The target is 50S ribosomal protein L25 from Staphylococcus aureus: MASLKSIIRQGKQTRSDLKQLRKSGKVPAVVYGYGTKNVSVKVDEVEFIKVIREVGRNGVIELGVGSKTIKVMVADYQFDPLKNQITHIDFLAINMSEDVLLKYQFN

The starting design is a 68-residue helical minibinder: NSRAAFNMMPVRALMRNLLAEKDNERKADIIELIRDFADNAVQAGPEVKAEVEGYRRMVEKVKREMAQ

Co-folded model of the target and the binder:
């Protein structure tokens, strides 16, 4: 299990806002699922890749969201092959019961 | 080969970040990550070797510039 920090994105964000965010090396993401309302965040692209190296595509991540830490998995992420850029991440918040962990470890 | 592709996407993203990075300590961290994913990609599918060798040459150029 590896940790990843995020910054909450508040307010309505235009295409131009998201383009600038990516230009600064961040990736827009959403967190949804168990125990969370949909929360828009941004994460550092290199740090996200570092976490994927540590735990793999299907590993559990401790995502920092504001003052909380939420246990998540990467449900999906998108890549732009022309810009060589991760463009969006879906984080799925999970229940950390042993039964849930065992089920996902066998996928 | 999906395993080779899985590892090549991070390599491409990390190369873009490396070329834009100004801090030598952060460059060194990115270089290590590139090496890890690139080695895995070549091992999974040798068809990416030419692309990886191109990136390795670019990384060596960055390393030389860091030493100046």
């Amino acid at each position: 299990m590896a940790s990843l920090k995020s910054i909450i994105r508040q307010g309505k964000q235009t295409r131009s806002d998201l383009k600038q965010l990516r230009k600064s090396g961040k990736v827009p993401a959403v967190v949804y699922g168990y125990g969370t309302k949909n929360v828009s965040v941004k994460v550092d692209e290199v740090e996200f890749i570092k976490v994927i190296r540590e735990v793999g595509r299907n590993g559990v991540i401790e995502l920092g969201v504001g003052s909380k830490t939420i246990k998540v998995m990467v449900a999906d992420y998108q890549f732009d092959p022309l810009k060589n850029q991760i463009t969006h991440i879906d984080f799925l918040a999970i229940n950390m019961s042993e039964d849930v962990l065992l089920k996902y470890q066998f996928n | 080969n999906s395993r080779a592709a899985f590892n090549m996407m991070p390599v491409r993203a990390l190369m873009r970040n490396l070329l834009a990075e100004k801090d030598n300590e952060r460059k060194a961290d990115i270089i290590e990550l590139i090496r890890d994913f690139a080695d895995n990609a070549v091992q999974a599918g040798p068809e990416v070797k030419a692309e990886v060798e191109g990136y390795r040459r670019m990384v060596e150029k960055v390393k030389r510039e860091m030493a100046q």

The site spans a target helix and neighboring strands. Target Val46, Ile49 and Phe79 offer nonpolar surface, bordered by acidic Glu45 and basic Lys50, Arg53 and Arg57. The binder meets it with its first two helices. All structures and binding effects described here are computed, not measured.

## Step 1

L14Y+F37L is predicted to bind far worse than the starting design. Binder Leu14 and Phe37 originally share target Ile49 and also touch Val46 and Arg53, respectively. The variant cannot be placed reliably, so its contacts are unknown.

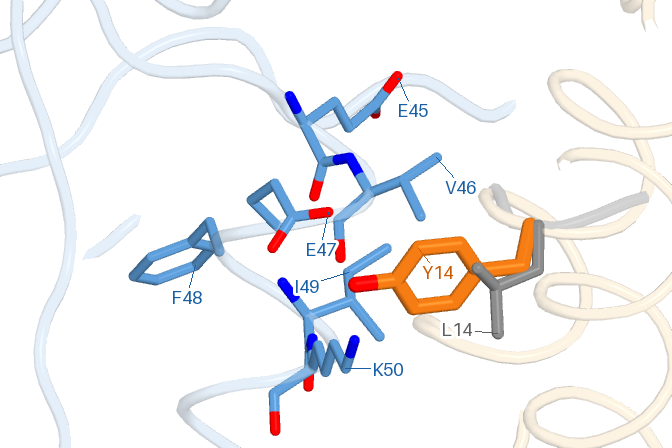
L14Y overlaid on the earlier pose near target Val46 and Ile49, with the old side chain gray, the new one orange and target residues blue. Here and below, any dashes link polar atoms that lie close in one sampled model; the discussion ignores those that don't recur across predictions.

## Step 2

M9E+L33Q sharply decreases predicted affinity. Binder Met9 originally lies against target Phe79, and Leu33 against target Lys50 and Arg53. No dependable pose emerges, but polar replacements plausibly suit the ring and these long aliphatic stems poorly.

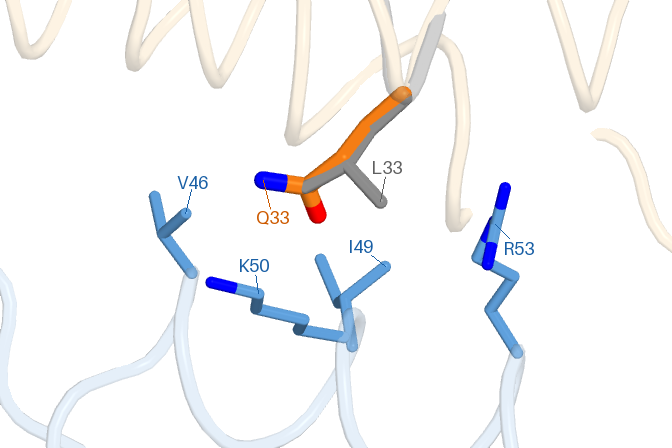
L33Q overlaid on the earlier pose near target Lys50 and Arg53.

## Step 3

A13V+D29E leaves predicted affinity about the same. Val13 rests on target Glu45, Ile49 and Phe79, which alanine only grazes, and Glu29 gains a salt bridge to target Lys50. The added contacts bring no clear benefit, and the starting design is retained.

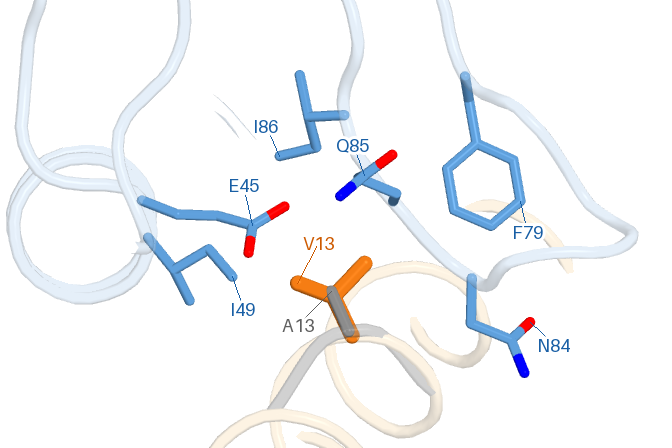
A13V with target Glu45, Ile49 and Phe79.

## Step 4

D36A+F37Y is computed to be unfavorable. Ala36 still touches target Arg53 but lacks aspartate's salt bridge. Tyr37 keeps phenylalanine's packing and adds hydrogen bonds to the target backbone at Ile49 and Arg53. These may not repay the lost charge pair or the cost of desolvating a hydroxyl.

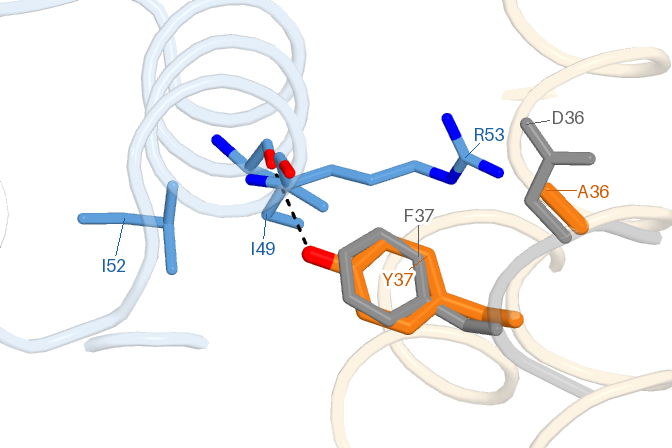
D36A+F37Y with target Ile49, Ile52 and Arg53.

## Step 5

A13V+N17H is predicted to boost binding and becomes the best design so far. Val13 again fills space against target Glu45, Ile49 and Phe79. His17 preserves asparagine's hydrogen bond to target Glu45 and contact with Val46, while adding packing against Glu45. Binder Met9 also reaches target Tyr77 and Ile86. A closer fit of the first helix may explain the gain, though neither edit is tested alone.

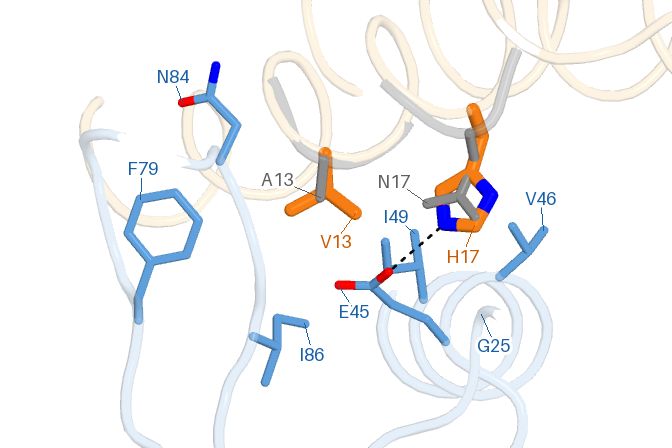
A13V+N17H with target Glu45, Val46, Ile49 and Phe79.

## Step 6

With L33F+F37L, predicted affinity is much lower than for the best design so far. Binder position 33 spreads from target Lys50 onto Val46, Ile49 and Arg53, while position 37 loses target Ile49 and keeps only Arg53. An aromatic ring one turn earlier apparently cannot replace Phe37.

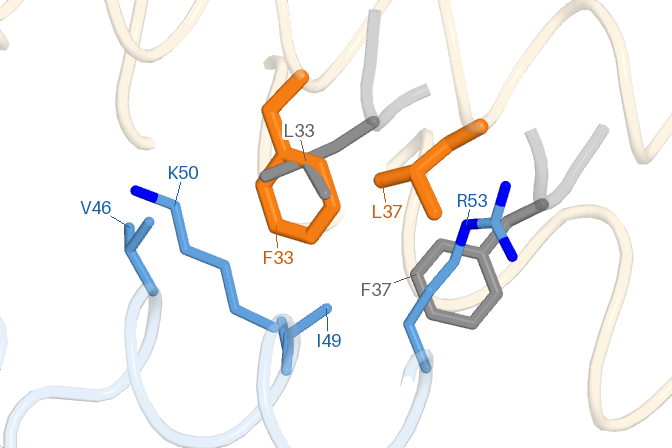
L33F+F37L with target Val46, Ile49, Lys50 and Arg53.

## Step 7

N7L+A41G is predicted to diminish binding greatly. Neither binder position touches the target consistently before or after, so contacts do not explain the result. Glycine might destabilize the second helix.

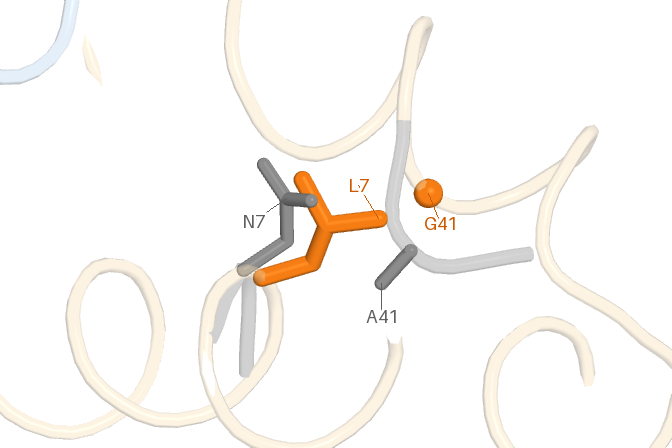
N7L+A41G, with no target residue near enough to draw.

## Step 8

Predicted affinity increases with P10L+D29E, and both edits join the best design so far. Leu10 settles against target Ile49, which proline scarcely reaches. Glu29, longer than the unengaged aspartate, lies along target Lys50 and forms a salt bridge with it. That bridge accompanies no gain in step 3, which hints at a role for Leu10, although the backgrounds differ.

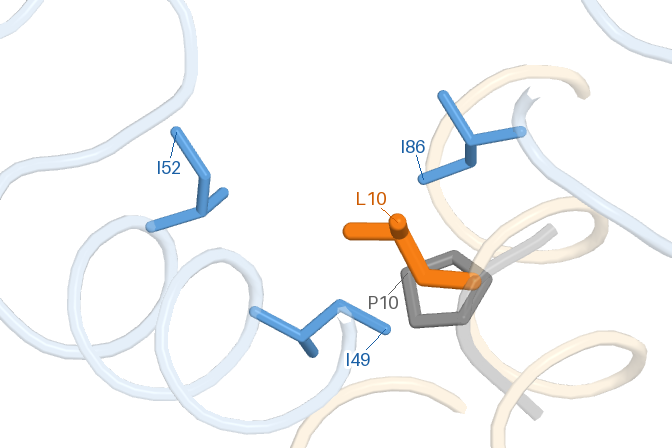
P10L with target Ile49, Ile52 and Ile86.

## Step 9

F6L+L14F is computed to be strongly unfavorable. Leu6 gives up phenylalanine's contacts with target Ile52, Arg57 and Tyr77. Phe14 keeps target Ile49 and adds Val46, but binder Phe37 loses its own contact with Ile49. The bulkier residue at 14 may disturb this shared packing.

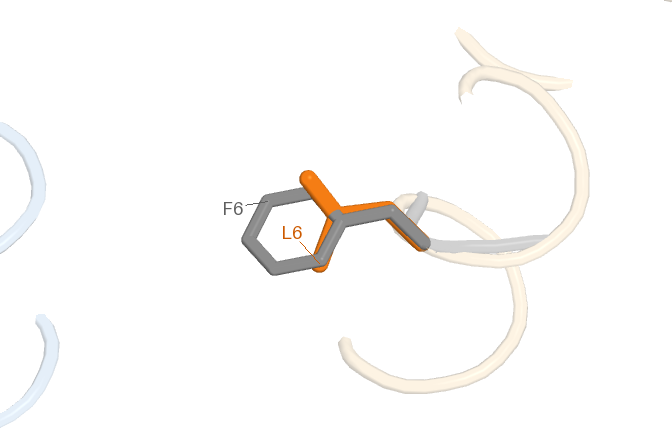
F6L, with the old binder overlaid on the new pose and no target residue near enough to draw.

## Step 10

F6K+F37Y is predicted to bind worse. Lys6 loses the packing of Phe6, possibly repelled by target Arg57. Tyr37 again hydrogen-bonds to the target backbone but loses target Ile52. As in step 4, the extra hydrogen bonds bring no net gain for the pair.

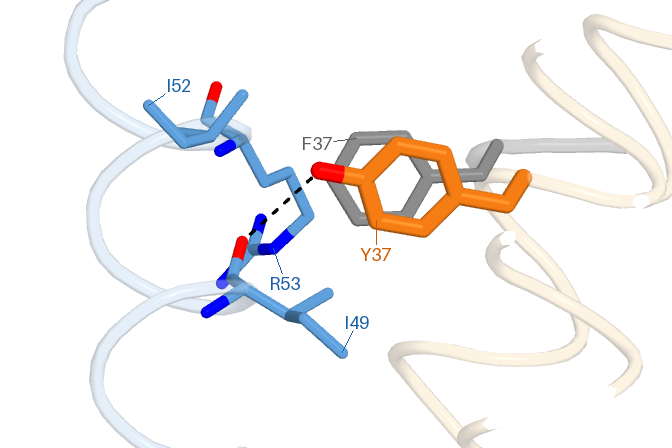
F37Y with target Ile49, Ile52 and Arg53.

## Step 11

H17N+K49A is computed to be roughly neutral and is not kept. Asn17 loses histidine's packing on target Glu45 but preserves the hydrogen bond and the Val46 contact. Binder position 49 makes no lasting contact either way. Histidine therefore seems dispensable in this background.

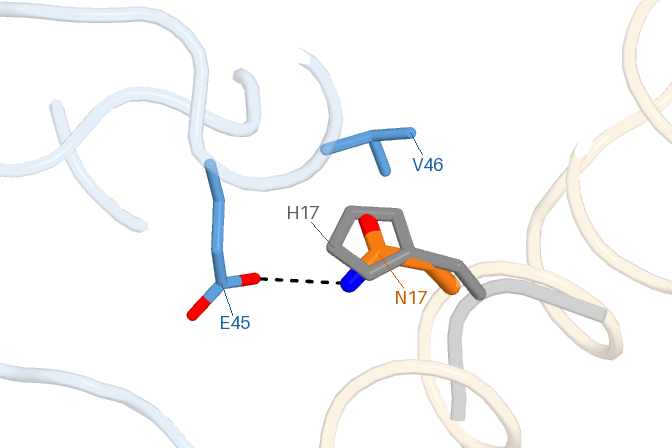
H17N with target Glu45 and Val46.

## Step 12

Predicted affinity is essentially unchanged by F6E+L10Y, so the best design so far stands. Glu6 trades phenylalanine's packing for a hydrogen bond to target Tyr77. Tyr10 keeps leucine's contact with target Ile49 and extends to Ile52, perhaps covering surface that Phe6 vacates.

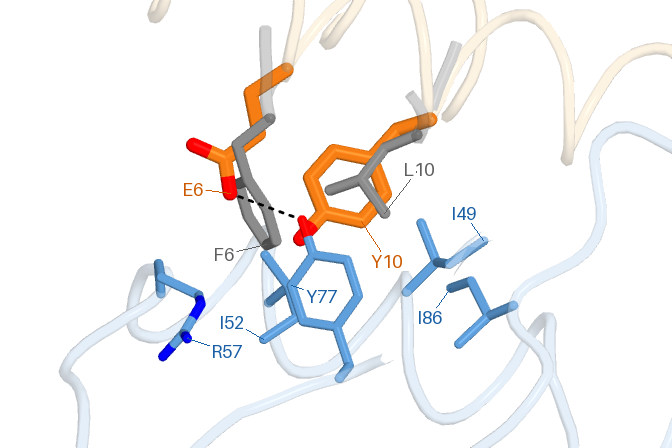
F6E+L10Y with target Ile49, Ile52, Arg57 and Tyr77.

## Step 13

V13K+L14T is predicted to bind much worse. Binder Val13 and Leu14 both cover target Ile49 beforehand, and the variant has no reliable pose. Lysine probably fits poorly between target Ile49 and Phe79, despite nearby Glu45, and threonine offers less nonpolar surface than leucine.

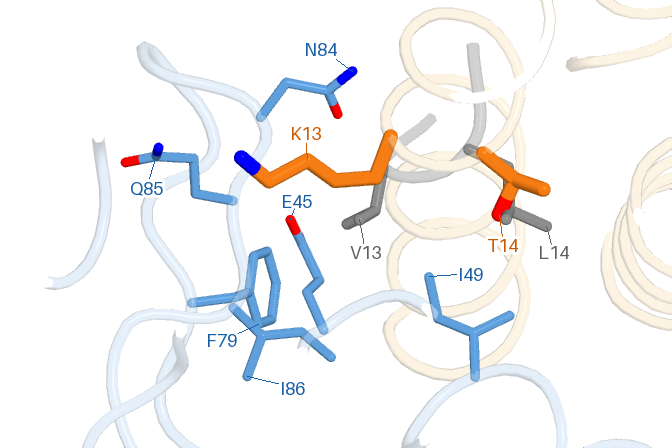
V13K+L14T with target Glu45, Ile49 and Phe79.

## Step 14

V13K+L33Y lowers predicted affinity steeply. The edits replace valine against target Glu45, Ile49 and Phe79, and leucine against target Lys50 and Arg53, and new contacts cannot be assigned with confidence. Lys13 is again a suspect, but its partner edit could also be responsible.

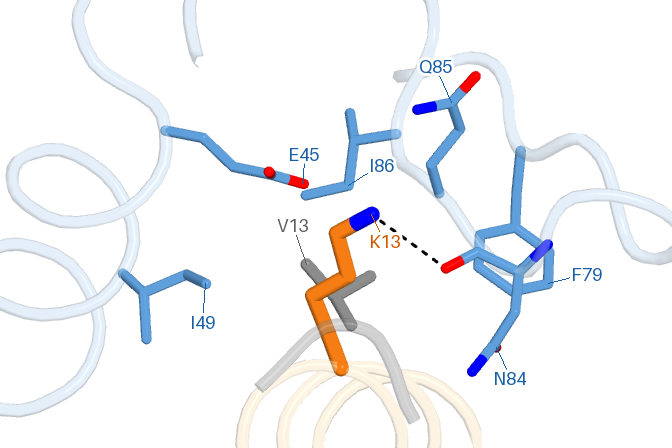
V13K with target Ile49, Phe79 and Ile86.

## Step 15

L14M+L33R is computed to be highly unfavorable. Met14 retains leucine's contact with target Ile49. Arg33 still lies against target Lys50 and Arg53 but brings positive charge beside them, and binder Glu29 loses its salt bridge. Repulsion is a plausible contributor.

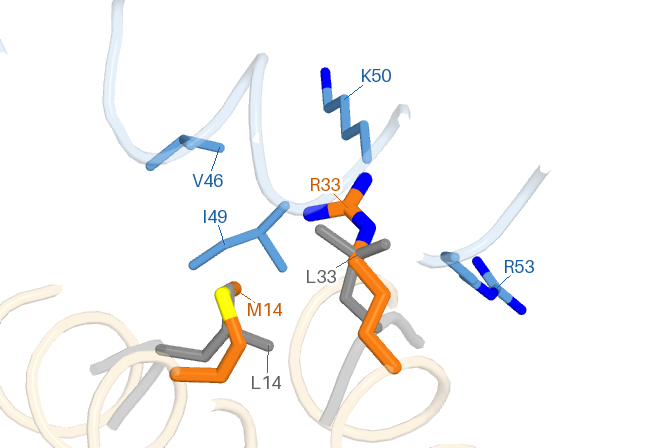
L14M+L33R with target Ile49, Lys50 and Arg53.

## Step 16

Predicted affinity decreases with D36R+F37L. Arg36 turns a salt bridge with target Arg53 into an encounter of like charges, while Leu37 loses phenylalanine's contacts with target Ile49 and Ile52. Either change could account for the decline.

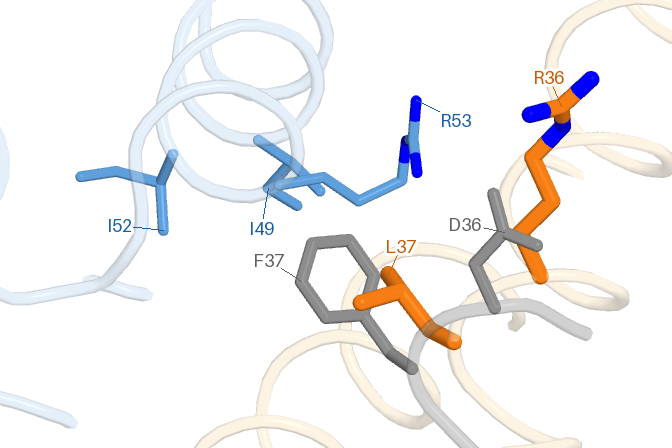
D36R+F37L with target Ile49, Ile52 and Arg53.

## Step 17

L14Y+R16Y is predicted to diminish binding severely. Binder Arg16 pairs with target Glu45 and hydrogen-bonds to the backbone of target Lys83 and Asn84, a network tyrosine is unlikely to reproduce. Tyr14 may also crowd target Ile49, where leucine fits, but the variant's placement is too uncertain to tell.

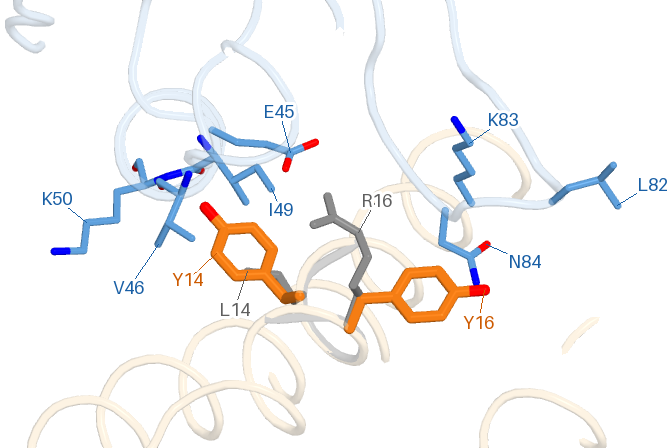
L14Y+R16Y overlaid on the earlier pose near target Glu45, Ile49, Lys83 and Asn84.

## The final design and the target's preferences

The best design overall comes from step 8, carries P10L+A13V+N17H+D29E and is predicted to bind far better than the start, with a confidently modelled interface.

Its sequence is: NSRAAFNMMLVRVLMRHLLAEKDNERKAEIIELIRDFADNAVQAGPEVKAEVEGYRRMVEKVKREMAQ

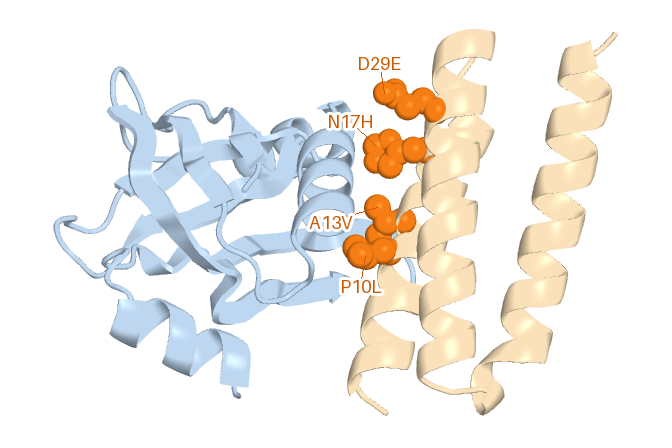
The final complex, with the target pale blue, the binder pale orange and side chains that differ from the start as orange spheres.

The predictions favor nonpolar coverage of target Ile49 by binder Leu10, Val13, Leu14 and Phe37, with Met9 on target Tyr77, Phe79 and Ile86. Binder Phe6 covers target Ile52, although glutamate there is tolerated alongside Tyr10.

Around this core, they favor complementary polar groups. Target Glu45 takes binder Arg16 and a hydrogen-bonding histidine or asparagine at 17. Target Lys50 and Arg53 take binder Glu29 and Asp36, with Leu33 lying against both basic side chains.

Because edits come in pairs, individual preferences remain inferences. The predictions argue against positive charge at binder positions 6, 13, 33 and 36, and possibly against glycine within the second helix. Every tested variant that replaces Leu14, Leu33 or Phe37 is predicted to bind worse, even when the new side chain adds contacts.